A nanobody was designed against the quinol monooxygenase YgiN from Bacteroidota.

Target sequence: MNTPLYVFAKFHCQADKVKEMKALLQEFITETLANEEGCITYTYLQSTEDETLFTSLEIWQNSEVEAAHWEMEHMKRLLAKLPEVADGDAEITKYTRA

Starting nanobody: QVQLQESGGGLVQPGGSLRLSCAASGSTSSNSMMGWYRQTPGNQRELVATILNHGFKIYADSLKGRFTISRENAENTVYLQMNSLKPEDTAIYYCKYMDLRFNEDNPGYWGQGTQVTVSS

This is the structural model for those sequences.
């Protein structure tokens, strides 16, 4: 399937961990773009109204490369760190172009 | 060397509830991610919910709080409580286990799947 997949993962960080979350998210960005050819766009956005609220902005060439993303070694390492700075649960929303 | 056994699927009417369970055995680690995916014919498996070490949870947004994932600390067992079930929830539900320790040769492990059918 060659339909580009748009992905948004929304989550909060602990109130006193904003700096640490931003540093961790930069590692997610750098490693994903460096190691995953099927990744068209991968970044994180911070809410202008709630500094602890973040969303990913991801575009993948197709759903298969997005699925493979979850098993990359950098993802295993970084996901293991995420609970140290995150607060509450995350929600993932996926879209294709209208 | 991880084996997963899903249970709890079945036939239920719209509006009903089911609780899926998945027990992991073998060379398991407390530093792991366990979760549920579902698959309909002709489509790829899609994420339902996953739970990381220390209890951080990630949900597919479309489930809107109808589904809750939880994990039993001592038993490497993950549960999916499914409420307010709809016909579109009909799928094979697969448990997935992934060790989060560094290891490039350690892809995720999948269970055999348990069928959930929501039909009047």
């Amino acid at each position: 399937m060659n339909t580009p997949l748009y992905v948004f993962a929304k989550f909060h960080c602990q109130a006193d961990k904003v700096k640490e979350m931003k540093a961790l998210l930069q590692e997610f960005i750098t490693e994903t773009l460096a190691n995953e050819e099927g990744c068209i766009t991968y970044t994180y956005l911070q809410s202008t109204e709630d500094e602890t609220l973040f969303t990913s902005l991801e575009i993948w060439q197709n759903s298969e490369v997005e699925a493979a993303h979850w098993e990359m070694e950098h993802m295993k390492r970084l996901l293991a760190k995420l609970p140290e700075v995150a607060d509450g649960d995350a929600e993932i929303t996926k879209y294709t172009r209208a | 060397q991880v084996q997963l056994q899903e249970s709890g699927g079945g036939l239920v009417q719209p509006g009903g509830s089911l609780r899926l369970s998945c027990a992991a055995s073998g060379s398991t680690s407390s530093n792991s991610m366990m979760g549920w995916y579902r698959q309909t014919p002709g489509n790829q498996r899609e994420l339902v919910a996953t739970i990381l070490n220390h209890g951080f949870k990630i949900y597919a947004d479309s489930l809107k709080g109808r589904f809750t994932i939880s994990r039993e600390n001592a038993e490497n067992t993950v549960y999916l409580q499914m409420n307010s079930l709809k016909p579109e929830d009909t799928a094979i539900y697969y448990c997935k286990y992934m060790d989060l320790r560094f290891n490039e040769d350690n892809p995720g492990y999948w269970g055999q799947g348990t069928q959930v059918t929501v039909s009047s």

Residues are numbered sequentially along each chain, without an antibody numbering scheme. All structures and changes in binding described here were computed, and none was measured experimentally.

The starting design, which served as the first lead, lay across both helix and strand surfaces. Its Lys57, Tyr59 and Asp61 formed backbone hydrogen bonds with the target's strand at Ala90 and Ile92, while its Met33, Leu52, Phe56 and Ile58 covered a largely nonpolar patch including the target's Trp70, Leu79, Leu82 and Pro83. CDR3 met the target's helical residues from Trp70 to Ala80, and framework Gln44 hydrogen-bonded to the target's Ser63 and Glu64.

## Design 1: F56W

F56W enlarged a CDR2 ring that rested against the target's Leu82, Pro83, Ala86, Gly88 and Ala90. The change was expected to hurt binding. Tryptophan hydrogen-bonded to the Gly88 backbone, and the binder's Lys57 gained a backbone hydrogen bond to the target's Asp89, but packing on Pro83 and Gly88 was lost. The new bonds apparently could not compensate for a poorer fit.

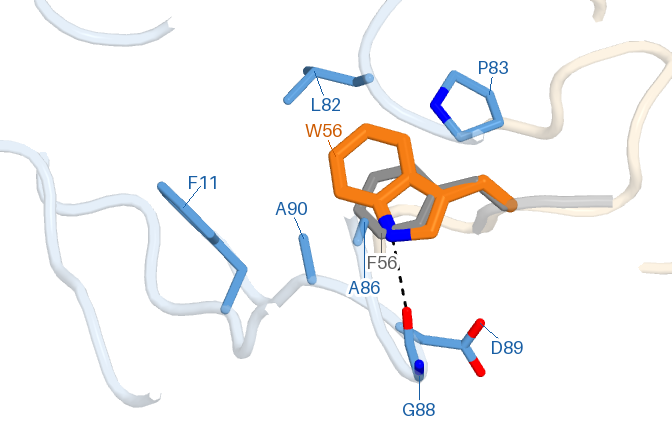
F56W beside the target's Leu82, Pro83, Ala86, Gly88 and Ala90, with the old side chain gray, the new one orange and target residues blue. Each close-up shows one of several predicted models, with close polar atoms joined by dashes; the text goes by what most predictions agree on, which may be fewer bonds.

## Design 2: Y59T and P107Y

The binder's Tyr59, in CDR2, packed against the target's Asp89 and paired through its backbone with Ala90 and Ile92, while CDR3's Pro107 only grazed the target's Glu71 and Lys76. Together, Y59T and P107Y were expected to hurt badly. No reliable binding arrangement emerged, and the damage could not be assigned to either change alone.

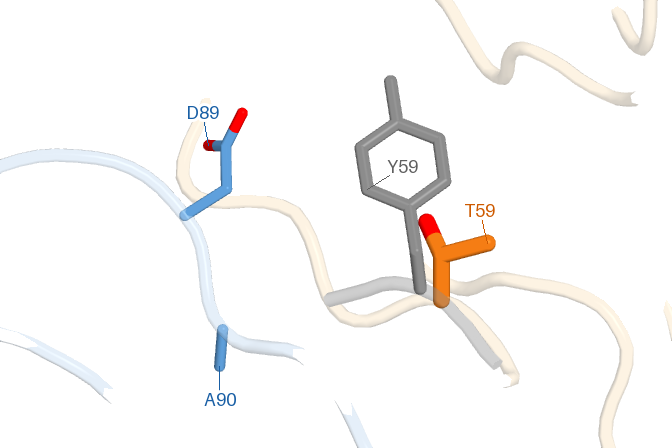
Y59T with the target's Asp89 and Ala90.

## Design 3: N103K

N103K placed a positive charge in CDR3, where asparagine made a backbone hydrogen bond to the target's Glu73. Predicted binding was essentially unchanged. Lysine scarcely reached Glu73 and formed no salt bridge, which suggested that the original bond mattered little and that a nearby opposite charge was not enough to create a new one.

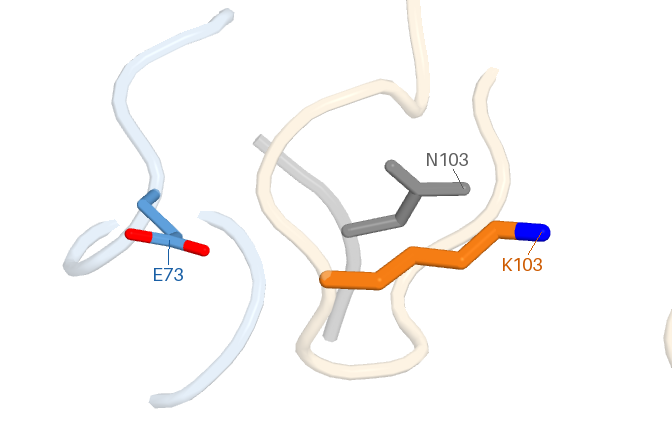
N103K with the target's Glu73.

## Design 4: H54D and G108V

H54D altered a CDR2 residue lying against the target's Pro83, and G108V a CDR3 glycine whose backbone hydrogen-bonded to the target's Glu71. The pair was expected to hurt. Aspartate still met Pro83, valine replaced the hydrogen bond with packing, and the binder's Leu52 lost the target's Leu79. Either a charge beside a nonpolar ring or a branched residue in place of flexible glycine could have been responsible.

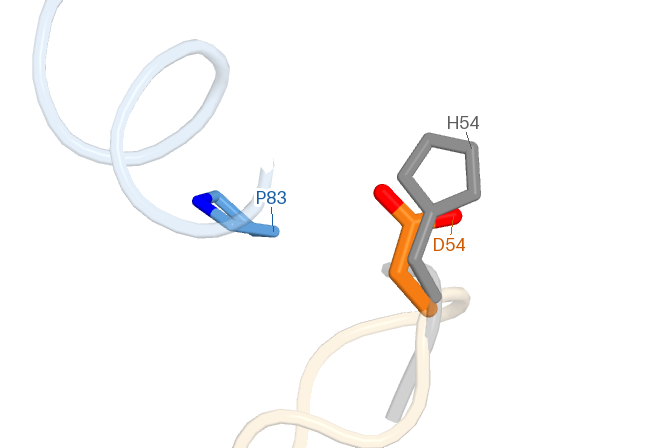
H54D with the target's Pro83.

## Design 5: L52A and N106T

CDR2's Leu52 covered the target's Leu79 and Pro83, and CDR3's Asn106 made a backbone hydrogen bond to the target's Lys76. Combining L52A with N106T was expected to hurt binding. Threonine kept the bond, and the binder's Lys57 gained a salt bridge to the target's Asp89, but alanine made no lasting contact. Lost nonpolar packing was the likelier cause, although it was not tested separately.

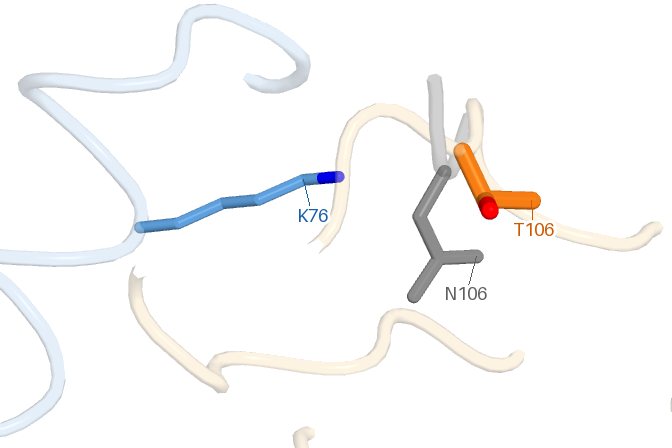
N106T with the target's Lys76.

## Design 6: Y59W and D99T

Y59W enlarged the ring over the target's Asp89, and D99T removed a CDR3 charge that lay just within reach of the target's Lys76. This design was expected to hurt binding relative to the current lead. Tryptophan preserved the packing and strand pairing and added a hydrogen bond to Asp89, while threonine stayed marginal. These contacts did not explain the decline.

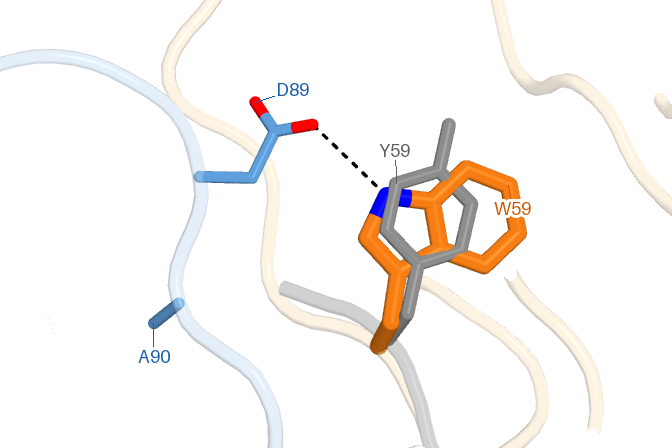
Y59W with the target's Asp89 and Ala90.

## Design 7: Y59G

Y59G alone removed the side chain that lay on the target's Asp89, at a position whose backbone paired with Ala90 and Ile92. It was expected to hurt severely, and the complex could no longer be placed with confidence. Glycine can make the same backbone bonds, but it offers no side-chain packing and favors strands poorly, so the pairing probably depended on support from the side chain.

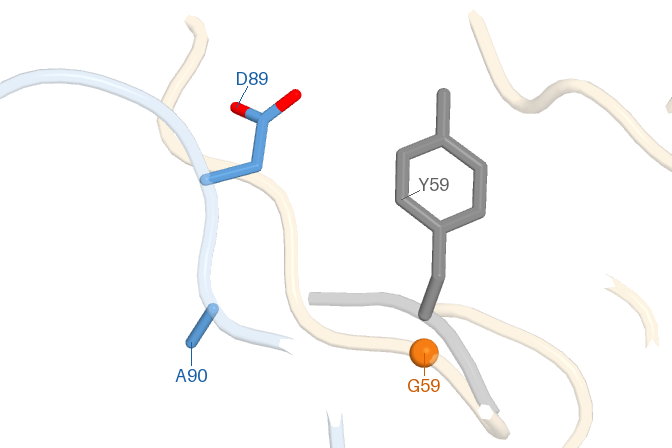
Y59G with the target's Asp89 and Ala90.

## Design 8: F102Y and N106V

In CDR3, F102Y added a hydroxyl to a ring that brushed the target's Glu73, and N106V changed the residue bonded through its backbone to the target's Lys76. Little difference in binding was expected. Tyrosine remained peripheral and valine kept the bond, as main-chain chemistry allows. The binder's Leu52 lost the target's Leu79 and its Asn103 lost the bond to Glu73, suggesting that both contacts were dispensable.

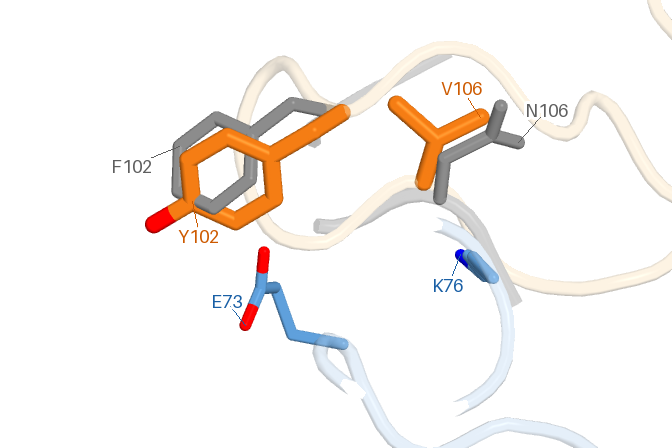
F102Y and N106V with the target's Glu73 and Lys76.

## Design 9: N53D and E104D

N53D introduced an acid in CDR2 at the fringe of the target's Ala80 and Pro83, and E104D shortened a CDR3 acid lying against the target's Glu73. The pair was expected to be roughly neutral. The binder's Asp53 had no persistent contact, its Asp104 made a backbone hydrogen bond to the target's Lys76, and its Asn103 again lost Glu73. These polar contacts appeared to be interchangeable at little cost.

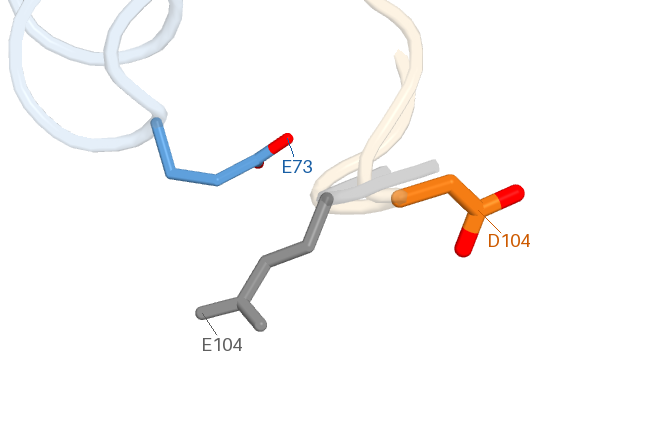
E104D with the target's Glu73.

## Design 10: K96H

The binder's Lys96, at the base of CDR3, formed a salt bridge with the target's Glu71. Replacing it through K96H was expected to hurt. Histidine hardly contacted Glu71, and the bond from the binder's Asn103 to the target's Glu73 also disappeared. Being shorter and mostly uncharged at neutral pH, histidine probably lacked both the reach and the charge this site favored.

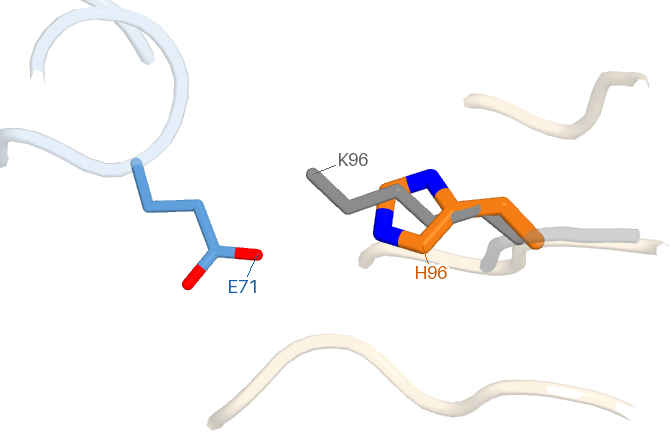
K96H with the target's Glu71.

## Design 11: L100W

L100W put a large aromatic group where CDR3's leucine nestled against the target's Lys76 and Ala80. The change was expected to hurt greatly, and it yielded no dependable model of the complex. A broad, rigid indole may have been unable to sit on this helix face without disturbing the rest of the interface.

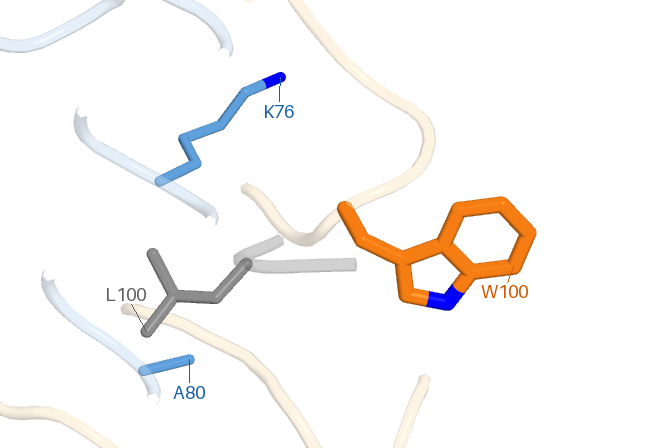
L100W with the target's Lys76 and Ala80.

## Design 12: F102S

F102S exchanged the CDR3 ring at the edge of the target's Glu73 for a small polar group. It was expected to help, and this design became the current lead. Serine also barely met Glu73, so direct contacts did not account for the gain. Since tyrosine had brought no benefit in design 8, shedding an underused aromatic ring may have let the loop settle more favorably.

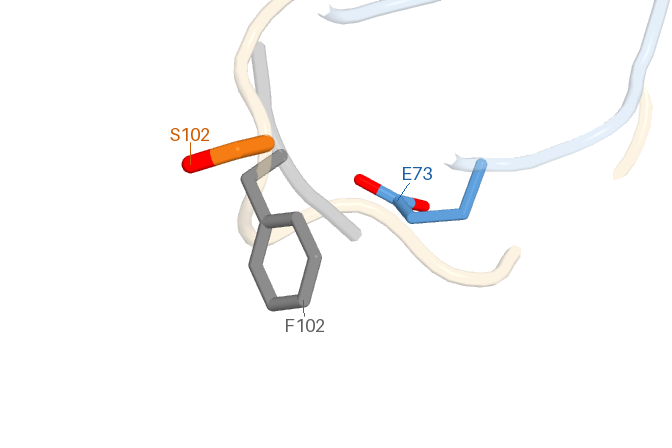
F102S with the target's Glu73.

## Design 13: P107W

In the current lead, now carrying Ser102, CDR3's Pro107 made only glancing contact with the target's Glu71. P107W was expected to hurt. Tryptophan merely skimmed the target's Lys76, so its bulk bought no substantial packing. Proline restricts the backbone and may have served mainly to shape the loop, a reading also compatible with design 2.

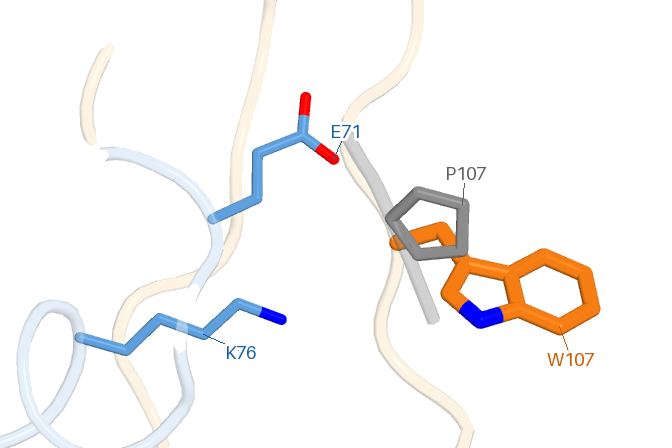
P107W with the target's Glu71 and Lys76.

## Design 14: Y59V and D99E

Y59V replaced the ring on the target's Asp89, and D99E lengthened the CDR3 acid at the margin of the target's Lys76. Together they were expected to hurt. Valine, which suits strands, retained the pairing with the target's Ala90 and Ile92 but no longer covered Asp89, to which the binder's Lys57 gained a backbone hydrogen bond. Glutamate remained marginal. The missing ring was a plausible cause, though the acid could have contributed.

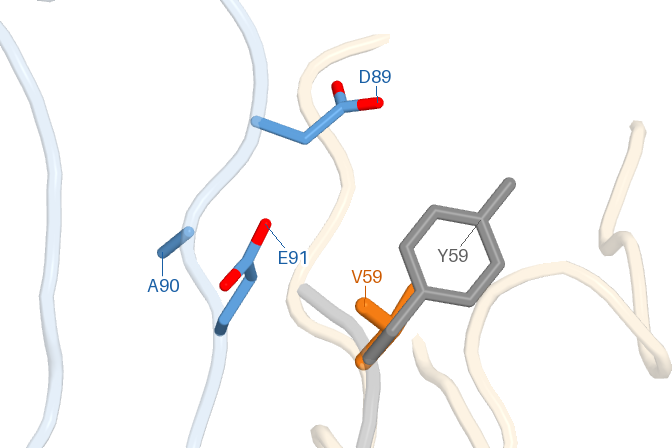
Y59V with the target's Asp89, Ala90 and Glu91.

## Design 15: F56L

F56L substituted an aliphatic side chain for the CDR2 ring spanning the target's Leu82, Pro83, Ala86, Gly88 and Ala90. It was expected neither to help nor to hurt appreciably. Leucine gave up Gly88 and Ala90 but kept the rest, including the Pro83 contact that tryptophan had lost. Nonpolar fit therefore seemed more important here than aromaticity.

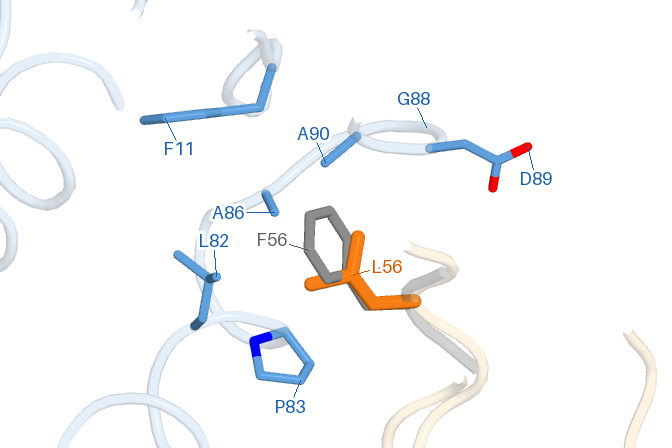
F56L with the target's Leu82, Pro83, Ala86, Gly88 and Ala90.

## Design 16: L52V and N53G

L52V shortened the CDR2 side chain on the target's Leu79 and Pro83, while N53G removed its neighbor's, which lightly touched the target's Ala80 and Pro83. The combination was expected to help and was carried forward as the current lead. Valine retained Pro83, unlike alanine earlier; glycine made no stable contact, and the binder's Phe56 lost the target's Gly88. With contacts only lost, a more comfortable loop conformation was one possible explanation, and neither change could be credited alone.

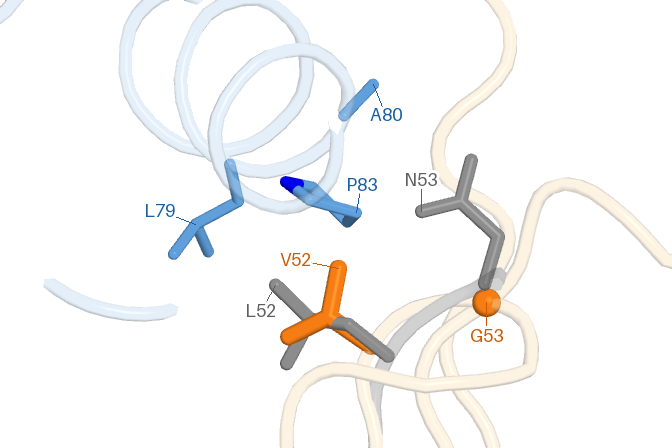
L52V and N53G with the target's Leu79, Ala80 and Pro83.

## Design 17: L100Y

L100Y introduced a phenol ring at the CDR3 position seated against the target's Lys76 and Ala80. Compared with the current lead, it was expected to hurt markedly. Tyrosine kept both contacts, but the binder's Met33 lost its packing on the target's Trp70. Taken with the tryptophan result, this suggested that a bulky ring here displaced other parts of the interface.

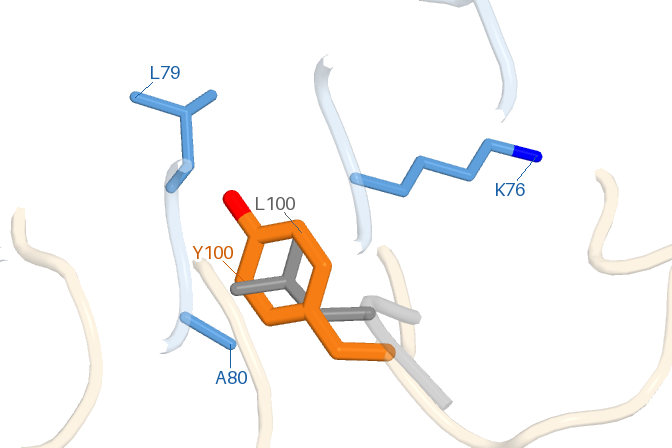
L100Y with the target's Lys76, Leu79 and Ala80.

## The final design

Design 16 was the best overall, carrying L52V, N53G and F102S. It had a confidently modelled interface and was predicted to bind better than the starting nanobody.

Final sequence: QVQLQESGGGLVQPGGSLRLSCAASGSTSSNSMMGWYRQTPGNQRELVATIVGHGFKIYADSLKGRFTISRENAENTVYLQMNSLKPEDTAIYYCKYMDLRSNEDNPGYWGQGTQVTVSS

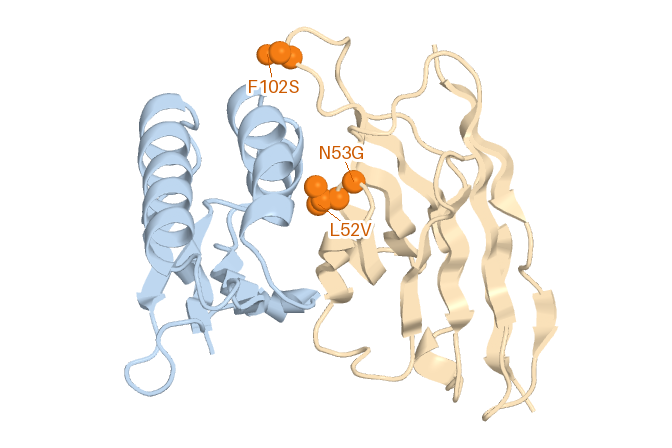
The final complex, with the target pale blue, the binder pale orange and side chains that differ from the start shown as orange spheres.

The predictions favored a binder that paired with the target's strand at Ala90 and Ile92, with tyrosine at binder position 59 covering the target's Asp89. On the adjoining nonpolar surface, they favored phenylalanine or leucine at binder position 56 and a side chain at 52 that still reached the target's Pro83, best realized as valine beside Gly53. Along the helices, they favored the binder's Lys96 opposite the target's Glu71 and its compact Leu100 against Lys76 and Ala80. The binder's Met33, Ile58 and Met98 packed on the target's Trp70 but were never varied.

Away from these anchors, the predictions favored small, polar serine at binder position 102 and retention of Pro107 and, less certainly, Gly108. They argued against tryptophan at binder positions 56 and 107, bulky aromatics at 100, histidine at 96 and stripping the side chain from 59. An added hydrogen bond or salt bridge did not by itself signal better predicted binding, whereas both improvements came with smaller side chains beside anchors that stayed in place.